Changes to a minibinder against the Fe-S cluster assembly protein SufT

The starting design is an 85-residue minibinder that rests its third and fourth helices against the Fe-S cluster assembly protein SufT. All structures and outcomes here are computed predictions, not measurements.

Target sequence: MQTEIITNREINAVQIPSGDPFTLPAGTAVIITQTLGGSYTVATQSGLARISSDDADALGIDPNEKASSSTGDALPSDASQEDQVWHQLKQVYDPEIPVDIVNLGLVYDCSISEQDGKNTVDIKMTLTAPGCGMGPVIAADAQARVMTVEGIDEANVDLVWDPAWNQDMISEEGRMKLGMV

Starting design: SHELKREMRRLLRQAQALDYRDKAAIQDMIDKMKRYKDKLLGQKINQVLAQTAIDRLKDLRDTGNEYFLFKAINFMRTLHDAVMQ

This is the structural model for those sequences.
Amino acid sequence: MQTEIITNREINAVQIPSGDPFTLPAGTAVIITQTLGGSYTVATQSGLARISSDDADALGIDPNEKASSSTGDALPSDASQEDQVWHQLKQVYDPEIPVDIVNLGLVYDCSISEQDGKNTVDIKMTLTAPGCGMGPVIAADAQARVMTVEGIDEANVDLVWDPAWNQDMISEEGRMKLGMV
Amino acid sequence: SHELKREMRRLLRQAQALDYRDKAAIQDMIDKMKRYKDKLLGQKINQVLAQTAIDRLKDLRDTGNEYFLFKAINFMRTLHDAVMQ
């Protein structure tokens, strides 16, 4: 049995898969199912929730051991701005699958443009189906990550449903992480 | 119990071999998972993991979107690991 944790304070959380905000009470028994992308996915008696790593103390997690918001190899010193944007996108996860959105093949397009000295990133990505409540949450994660790149002034994420996603879009690295042969 | 562990391994293998386009096989998997969930008496969080997998299988059946199969397998794997402890 994975270790149950009892929350030690109230947490503002997000319901999965609806994306609805809700308050998780103190004293709630949870099991952590995923710790990727700067957040925790937890299972509770009432369903799944997403909790920010900023609330790691509420889960009894030492601040020095909280979920990393950054994974993977360091970029080369000569990495382009485009490479840096893609690196940040690789830090974004679906809370229900332990593979990043880039390796899952969910990012259909990423372009950087400049106008009047301002750099804008435009991203087209998909998820499961129209009306999925977690879509806007994951899109907001992607936007926030791209905004951390030096020299990016604006990032726009558009959720698209055409073409329909299929498993052939998963990268080789993604297949390895999912245990696909 | 040993029976619950064996059954969970069997269910996980069945799901990993599932044809995401075969709605009858998906419905059979849903029905088996519902019966398995009912055997998890007193294990409320494990019942939520089972129900989450069931819900993703229903989403797969209803949409035909293969992404829901990968989500279901992920939660079945999580449940498998929890039961094996």

On helix 3, Ile45, Val48, Leu49 and Thr52 cover a largely strand-built surface around target Ile31, Ala43 and Leu48. On helix 4, Tyr67 lies among target Ile97, Thr128 and Trp165, and Lys71 forms salt bridges with target Asp94 and Glu96. Each variant is compared with the working design, the best one so far.

The first variant changes Glu66 to Ala and Asn74 to Asp, both on helix 4. Glu66 touches target Trp165 and hydrogen-bonds to target Gln167, while Asn74 bonds to the backbone of target Glu96. The pair is predicted to be harmful and is dropped. Ala66 merely touches target Gln167, and Asp74 meets target Pro98. Lost hydrogen bonds at either position could be responsible.

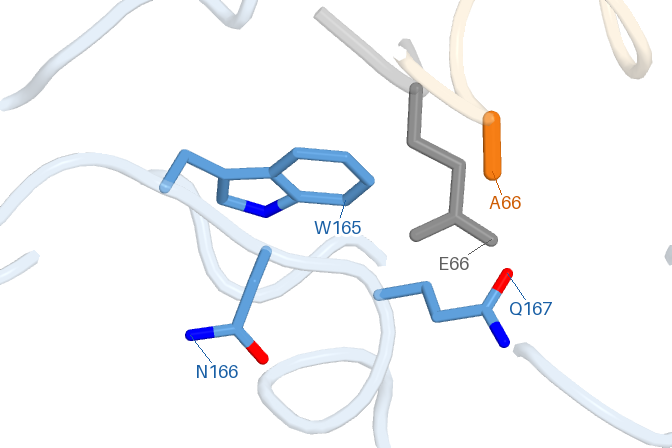
Glu66 to Ala, with the old side chain gray, the new one orange, and target Trp165, Asn166 and Gln167 blue. Here and below, any dashes link polar atoms that lie close in one sampled model; the description keeps to bonds found in a majority of the models.

Asp81 to Asn alters a helix 4 residue with no stable target contact. This variant is superior by the score and becomes the working design. The change removes a negative charge, but Asn81 also lacks a stable partner, so contacts do not explain the gain.

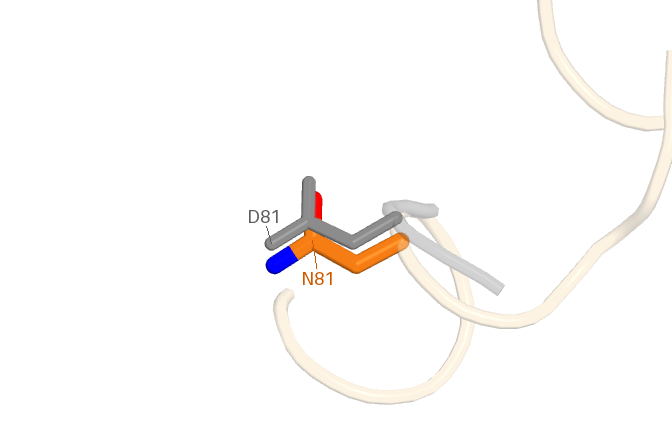
Asp81 to Asn, with no target residue near enough to draw.

Val48 to Leu is paired with Asn74 to Thr. Val48 lies against target Gln45 and Gly47, and Asn74 bonds to the backbone of target Glu96. The combination is expected to reduce affinity and is set aside. The new leucine meets target Ala43, Thr44 and Gly47, Thr74 only grazes the target, and binder Ile45 loses some contacts. Crowding on helix 3 or the missing hydrogen bond may account for this.

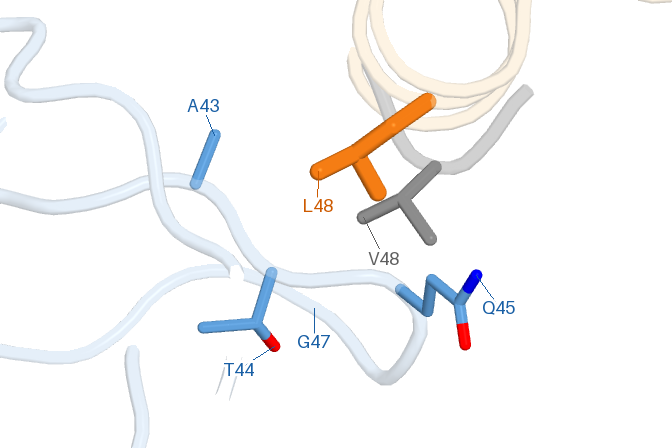
Val48 to Leu, beside target Ala43, Thr44, Gln45 and Gly47.

Met84 to Gln replaces a residue at the end of helix 4 that touches target Met1. The change is predicted to be harmless but brings no clear gain, so Met84 stays. Gln84 only brushes target Met1, suggesting that this contact matters little.

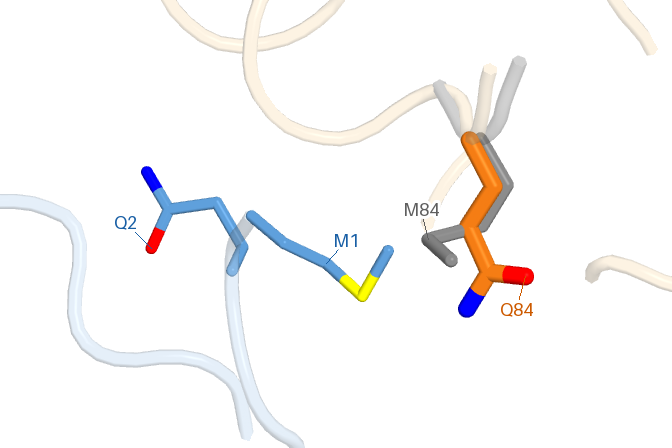
Met84 to Gln, near target Met1 and Gln2.

The next variant combines Arg56 to Leu, on helix 3, with Tyr67 to His. Arg56 touches target Pro17 and forms a salt bridge with target Glu96, while Tyr67 hydrogen-bonds to target Asp94 from a largely nonpolar pocket. The result is far inferior by the score and is discarded. Leu56 makes no lasting contact, and His67 retains only target Thr128 and Trp165. Losing both links to the target's acidic loop is a plausible cause, although their shares cannot be separated.

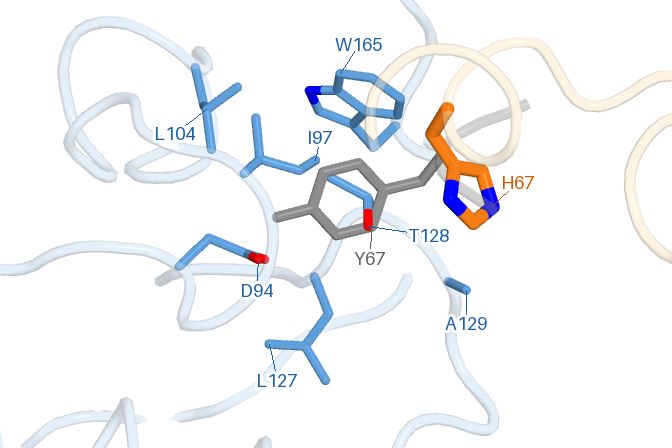
Tyr67 to His, among target residues including Asp94, Ile97, Thr128 and Trp165.

Thr52 to Lys lengthens a helix 3 side chain that rests on target Leu48. Affinity is expected to fall, and Thr52 remains. Lys52 keeps that contact and adds a hydrogen bond to the backbone of target Ile16, so the contacts give no clear reason. A long, charged residue may be costly to accommodate here.

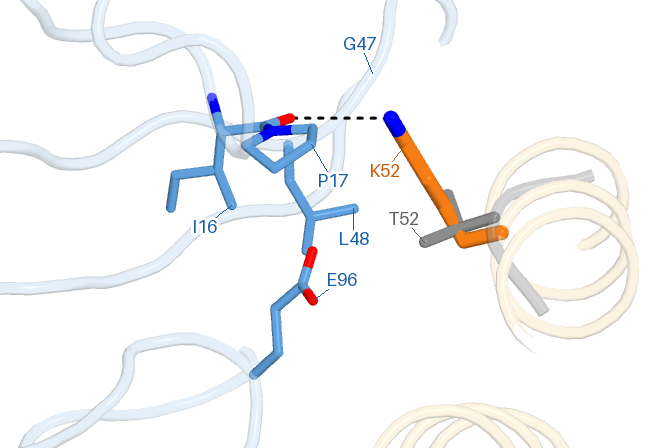
Thr52 to Lys, with target Ile16, Pro17, Gly47, Leu48 and Glu96.

Thr52 to Leu comes together with Asn65 to Val. Thr52 touches target Leu48, and Asn65, in the loop before helix 4, hydrogen-bonds to the backbone of target Thr128. This variant is inferior by the score and is not kept. Leu52 still meets target Leu48, but Val65 has no polar side chain and only skims target Thr128. Either the lost bond or the added bulk at position 52 could matter.

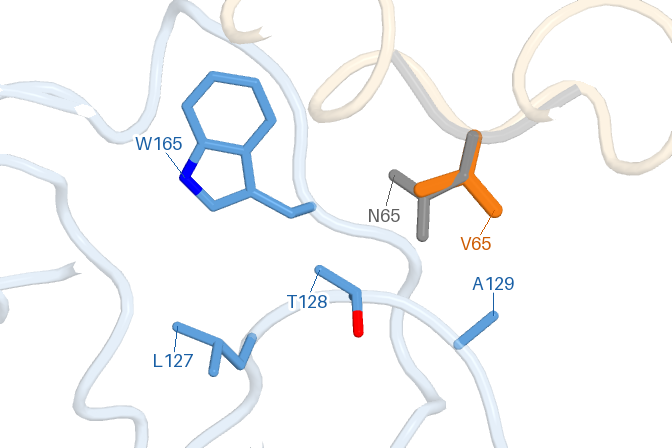
Asn65 to Val, near target Leu127, Thr128, Ala129 and Trp165.

Arg56 to Tyr and Glu66 to Asn replace, respectively, a salt-bridge partner of target Glu96 and a residue that engages target Trp165 and Gln167. Together they are predicted to be harmful, and neither is retained. Tyr56 hydrogen-bonds to target Glu96 and Asn66 to target Gln167, but the arginine's salt bridge is gone, as is the one from binder Lys71 to target Asp94. Neutral hydrogen bonds may be poor substitutes for this charge pairing, though the shorter residue at position 66 could also contribute.

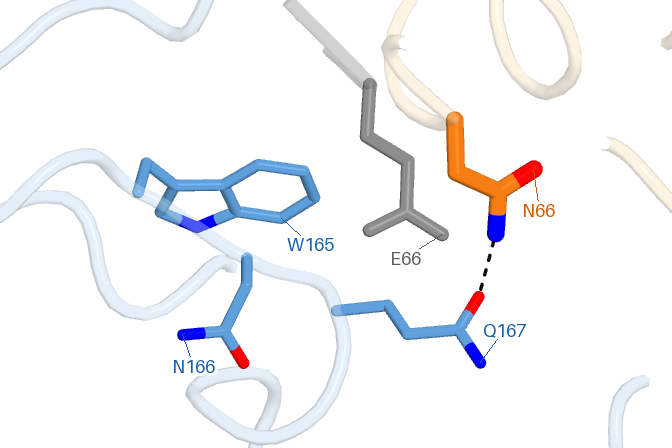
Glu66 to Asn, beside target Trp165, Asn166 and Gln167.

Asn74 to Tyr puts an aromatic ring in place of the amide bonded to the backbone of target Glu96. The change is expected to enhance affinity and joins Asn81 in the working design. Tyr74 lies against target Ile97 and Pro98 and hydrogen-bonds to the backbone of target Thr33, while binder Tyr67 gains contact with target Leu178. The ring probably helps by covering nonpolar surface while carrying its hydroxyl to a new partner.

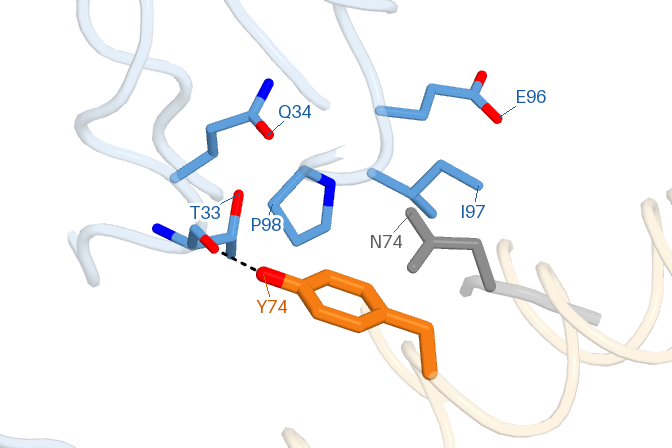
Asn74 to Tyr, with target Thr33, Gln34, Glu96, Ile97 and Pro98.

Tyr67 to Trp enlarges a residue that now touches target Ile97, Leu104, Thr128, Trp165 and Leu178 and bonds to target Asp94. By the score it is far inferior, so Tyr67 stays. Trp67 keeps the pocket contacts, reaches target Ile170 and hydrogen-bonds to target Thr128, but gives up the bond to target Asp94. Extra bulk apparently cannot replace that interaction.

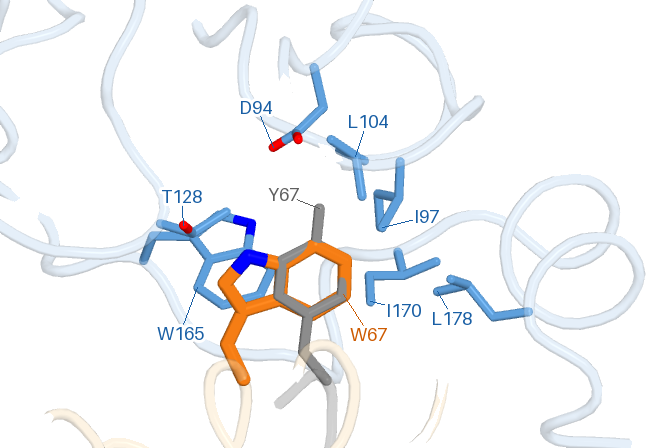
Tyr67 to Trp, among target residues including Asp94, Thr128, Trp165 and Ile170.

Tyr67 to Ile places a smaller, branched side chain in the same pocket beside target Asp94. It is predicted to be harmful and is dropped. Ile67 touches target Ile97, Thr128 and Trp165 but not target Leu104 or Leu178. Like histidine and tryptophan, it makes no bond to target Asp94, which suggests that the placement of the tyrosine hydroxyl matters.

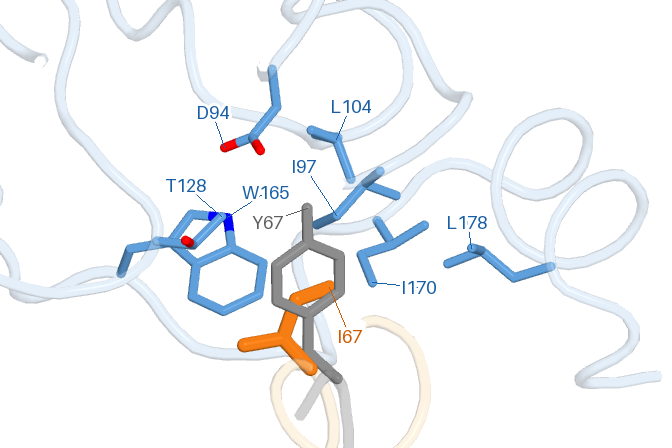
Tyr67 to Ile, among target residues including Asp94, Ile97, Leu104 and Leu178.

Tyr74 to His shrinks the ring that covers target Ile97 and Pro98 and reaches the backbone of target Thr33. A large loss of affinity is expected, and Tyr74 is retained. His74 keeps both nonpolar contacts but bonds to the backbone of target Glu96, as asparagine does, while binder Tyr67 loses target Leu104 and Leu178. The longer reach of tyrosine may help to seat helix 4.

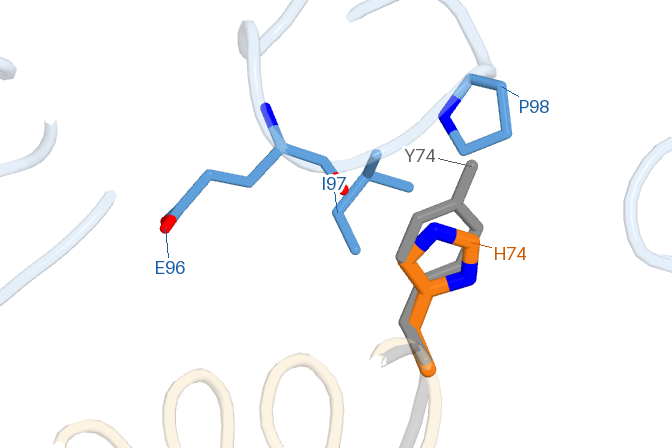
Tyr74 to His, with the old binder laid onto the new pose, near target Glu96, Ile97 and Pro98.

Ile45 to Ser alters the helix 3 residue nestled among target Glu4, Ala29, Val30, Ile31, Ala43 and Thr44. The variant is inferior by the score and is set aside. Ser45 hydrogen-bonds to the backbone of target Ala29 and Ala43 but otherwise touches only target Ile31. The new bonds probably fail to repay the lost hydrophobic burial.

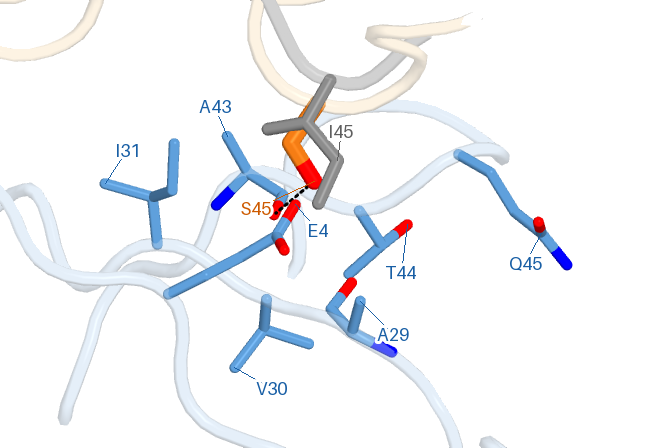
Ile45 to Ser, against target residues including Ala29, Val30, Ile31 and Ala43.

Thr78 to Ile and Ala82 to Arg lie a turn apart on helix 4. Thr78 touches target Gln2, and Ala82 scarcely reaches target Gln2 and Ile31. The pair is predicted to be helpful and enters the working design. Ile78 adds contact with target Thr33, while Arg82 lies along target Ile31, bonds to the backbone of target Gln2 and forms a salt bridge with target Glu4. The broader interface likely explains the gain, though neither change is tested alone.

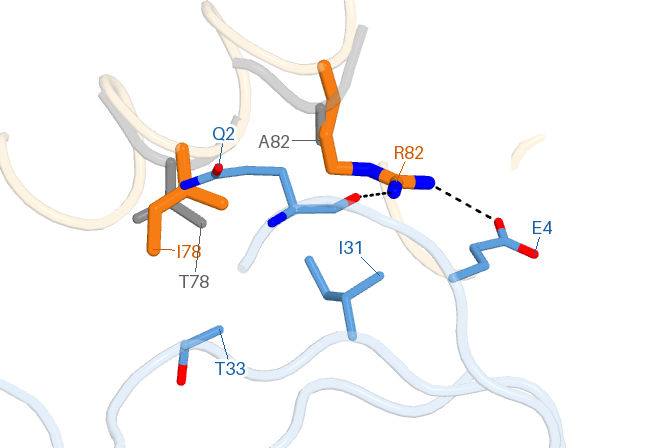
Thr78 to Ile and Ala82 to Arg, with target Gln2, Glu4, Ile31 and Thr33.

Thr52 to Val exchanges a hydroxyl for a methyl group in the residue touching target Leu48. The change is predicted to be very harmful and is discarded. Val52 keeps that contact, but binder Ile45 loses target Ala29 and Val30, and binder Tyr20 loses a hydrogen bond to target Gln167. Since every variant replacing Thr52 fares worse, a small polar residue may suit this site, although the local contacts do not explain so large an effect.

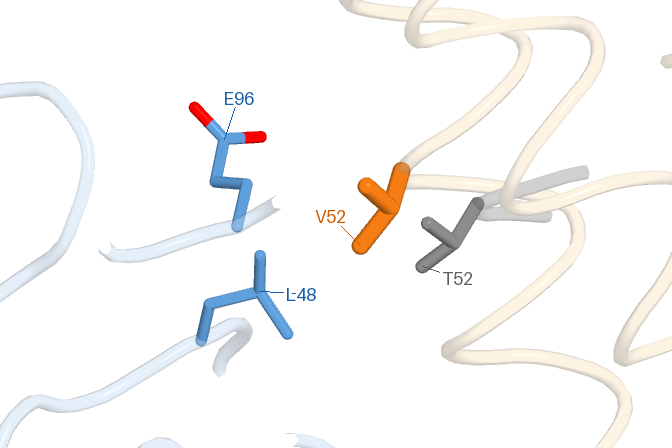
Thr52 to Val, beside target Leu48 and Glu96.

The best design overall carries Asn74 to Tyr, Thr78 to Ile, Asp81 to Asn and Ala82 to Arg. It is far superior to the start by the score, and its interface is predicted with confidence.

Final design: SHELKREMRRLLRQAQALDYRDKAAIQDMIDKMKRYKDKLLGQKINQVLAQTAIDRLKDLRDTGNEYFLFKAIYFMRILHNRVMQ

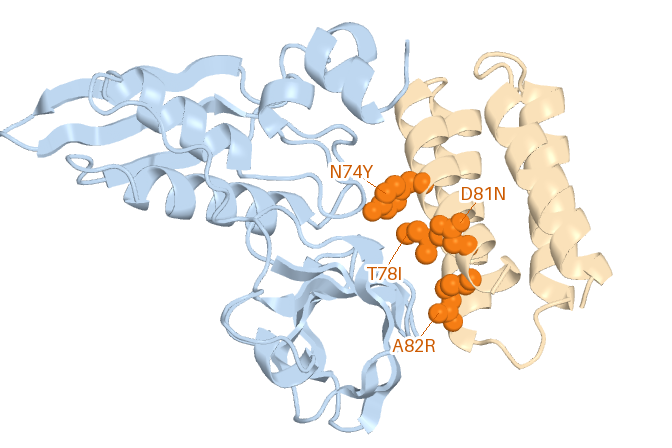
The whole final complex, with the target pale blue, the binder pale orange and the side chains that differ from the start as orange spheres.

Against SufT, the predictions favor tyrosines at binder positions 67 and 74, each combining nonpolar contact with a hydrogen bond, to target Asp94 and the backbone of target Thr33 respectively. On helix 3, they favor hydrophobic Ile45 and small, polar Thr52. The best design also pairs Arg56 and Lys71 with the target's acidic loop and extends toward the target's N-terminus through Ile78 and Arg82, although none of these is tested singly. Neutral Asn is preferred to Asp at binder position 81. The predictions argue against other rings in place of either tyrosine, against trading hydrophobic bulk for hydrogen bonds at position 45 and, less certainly, against stripping polar contacts from positions 56, 65 and 66.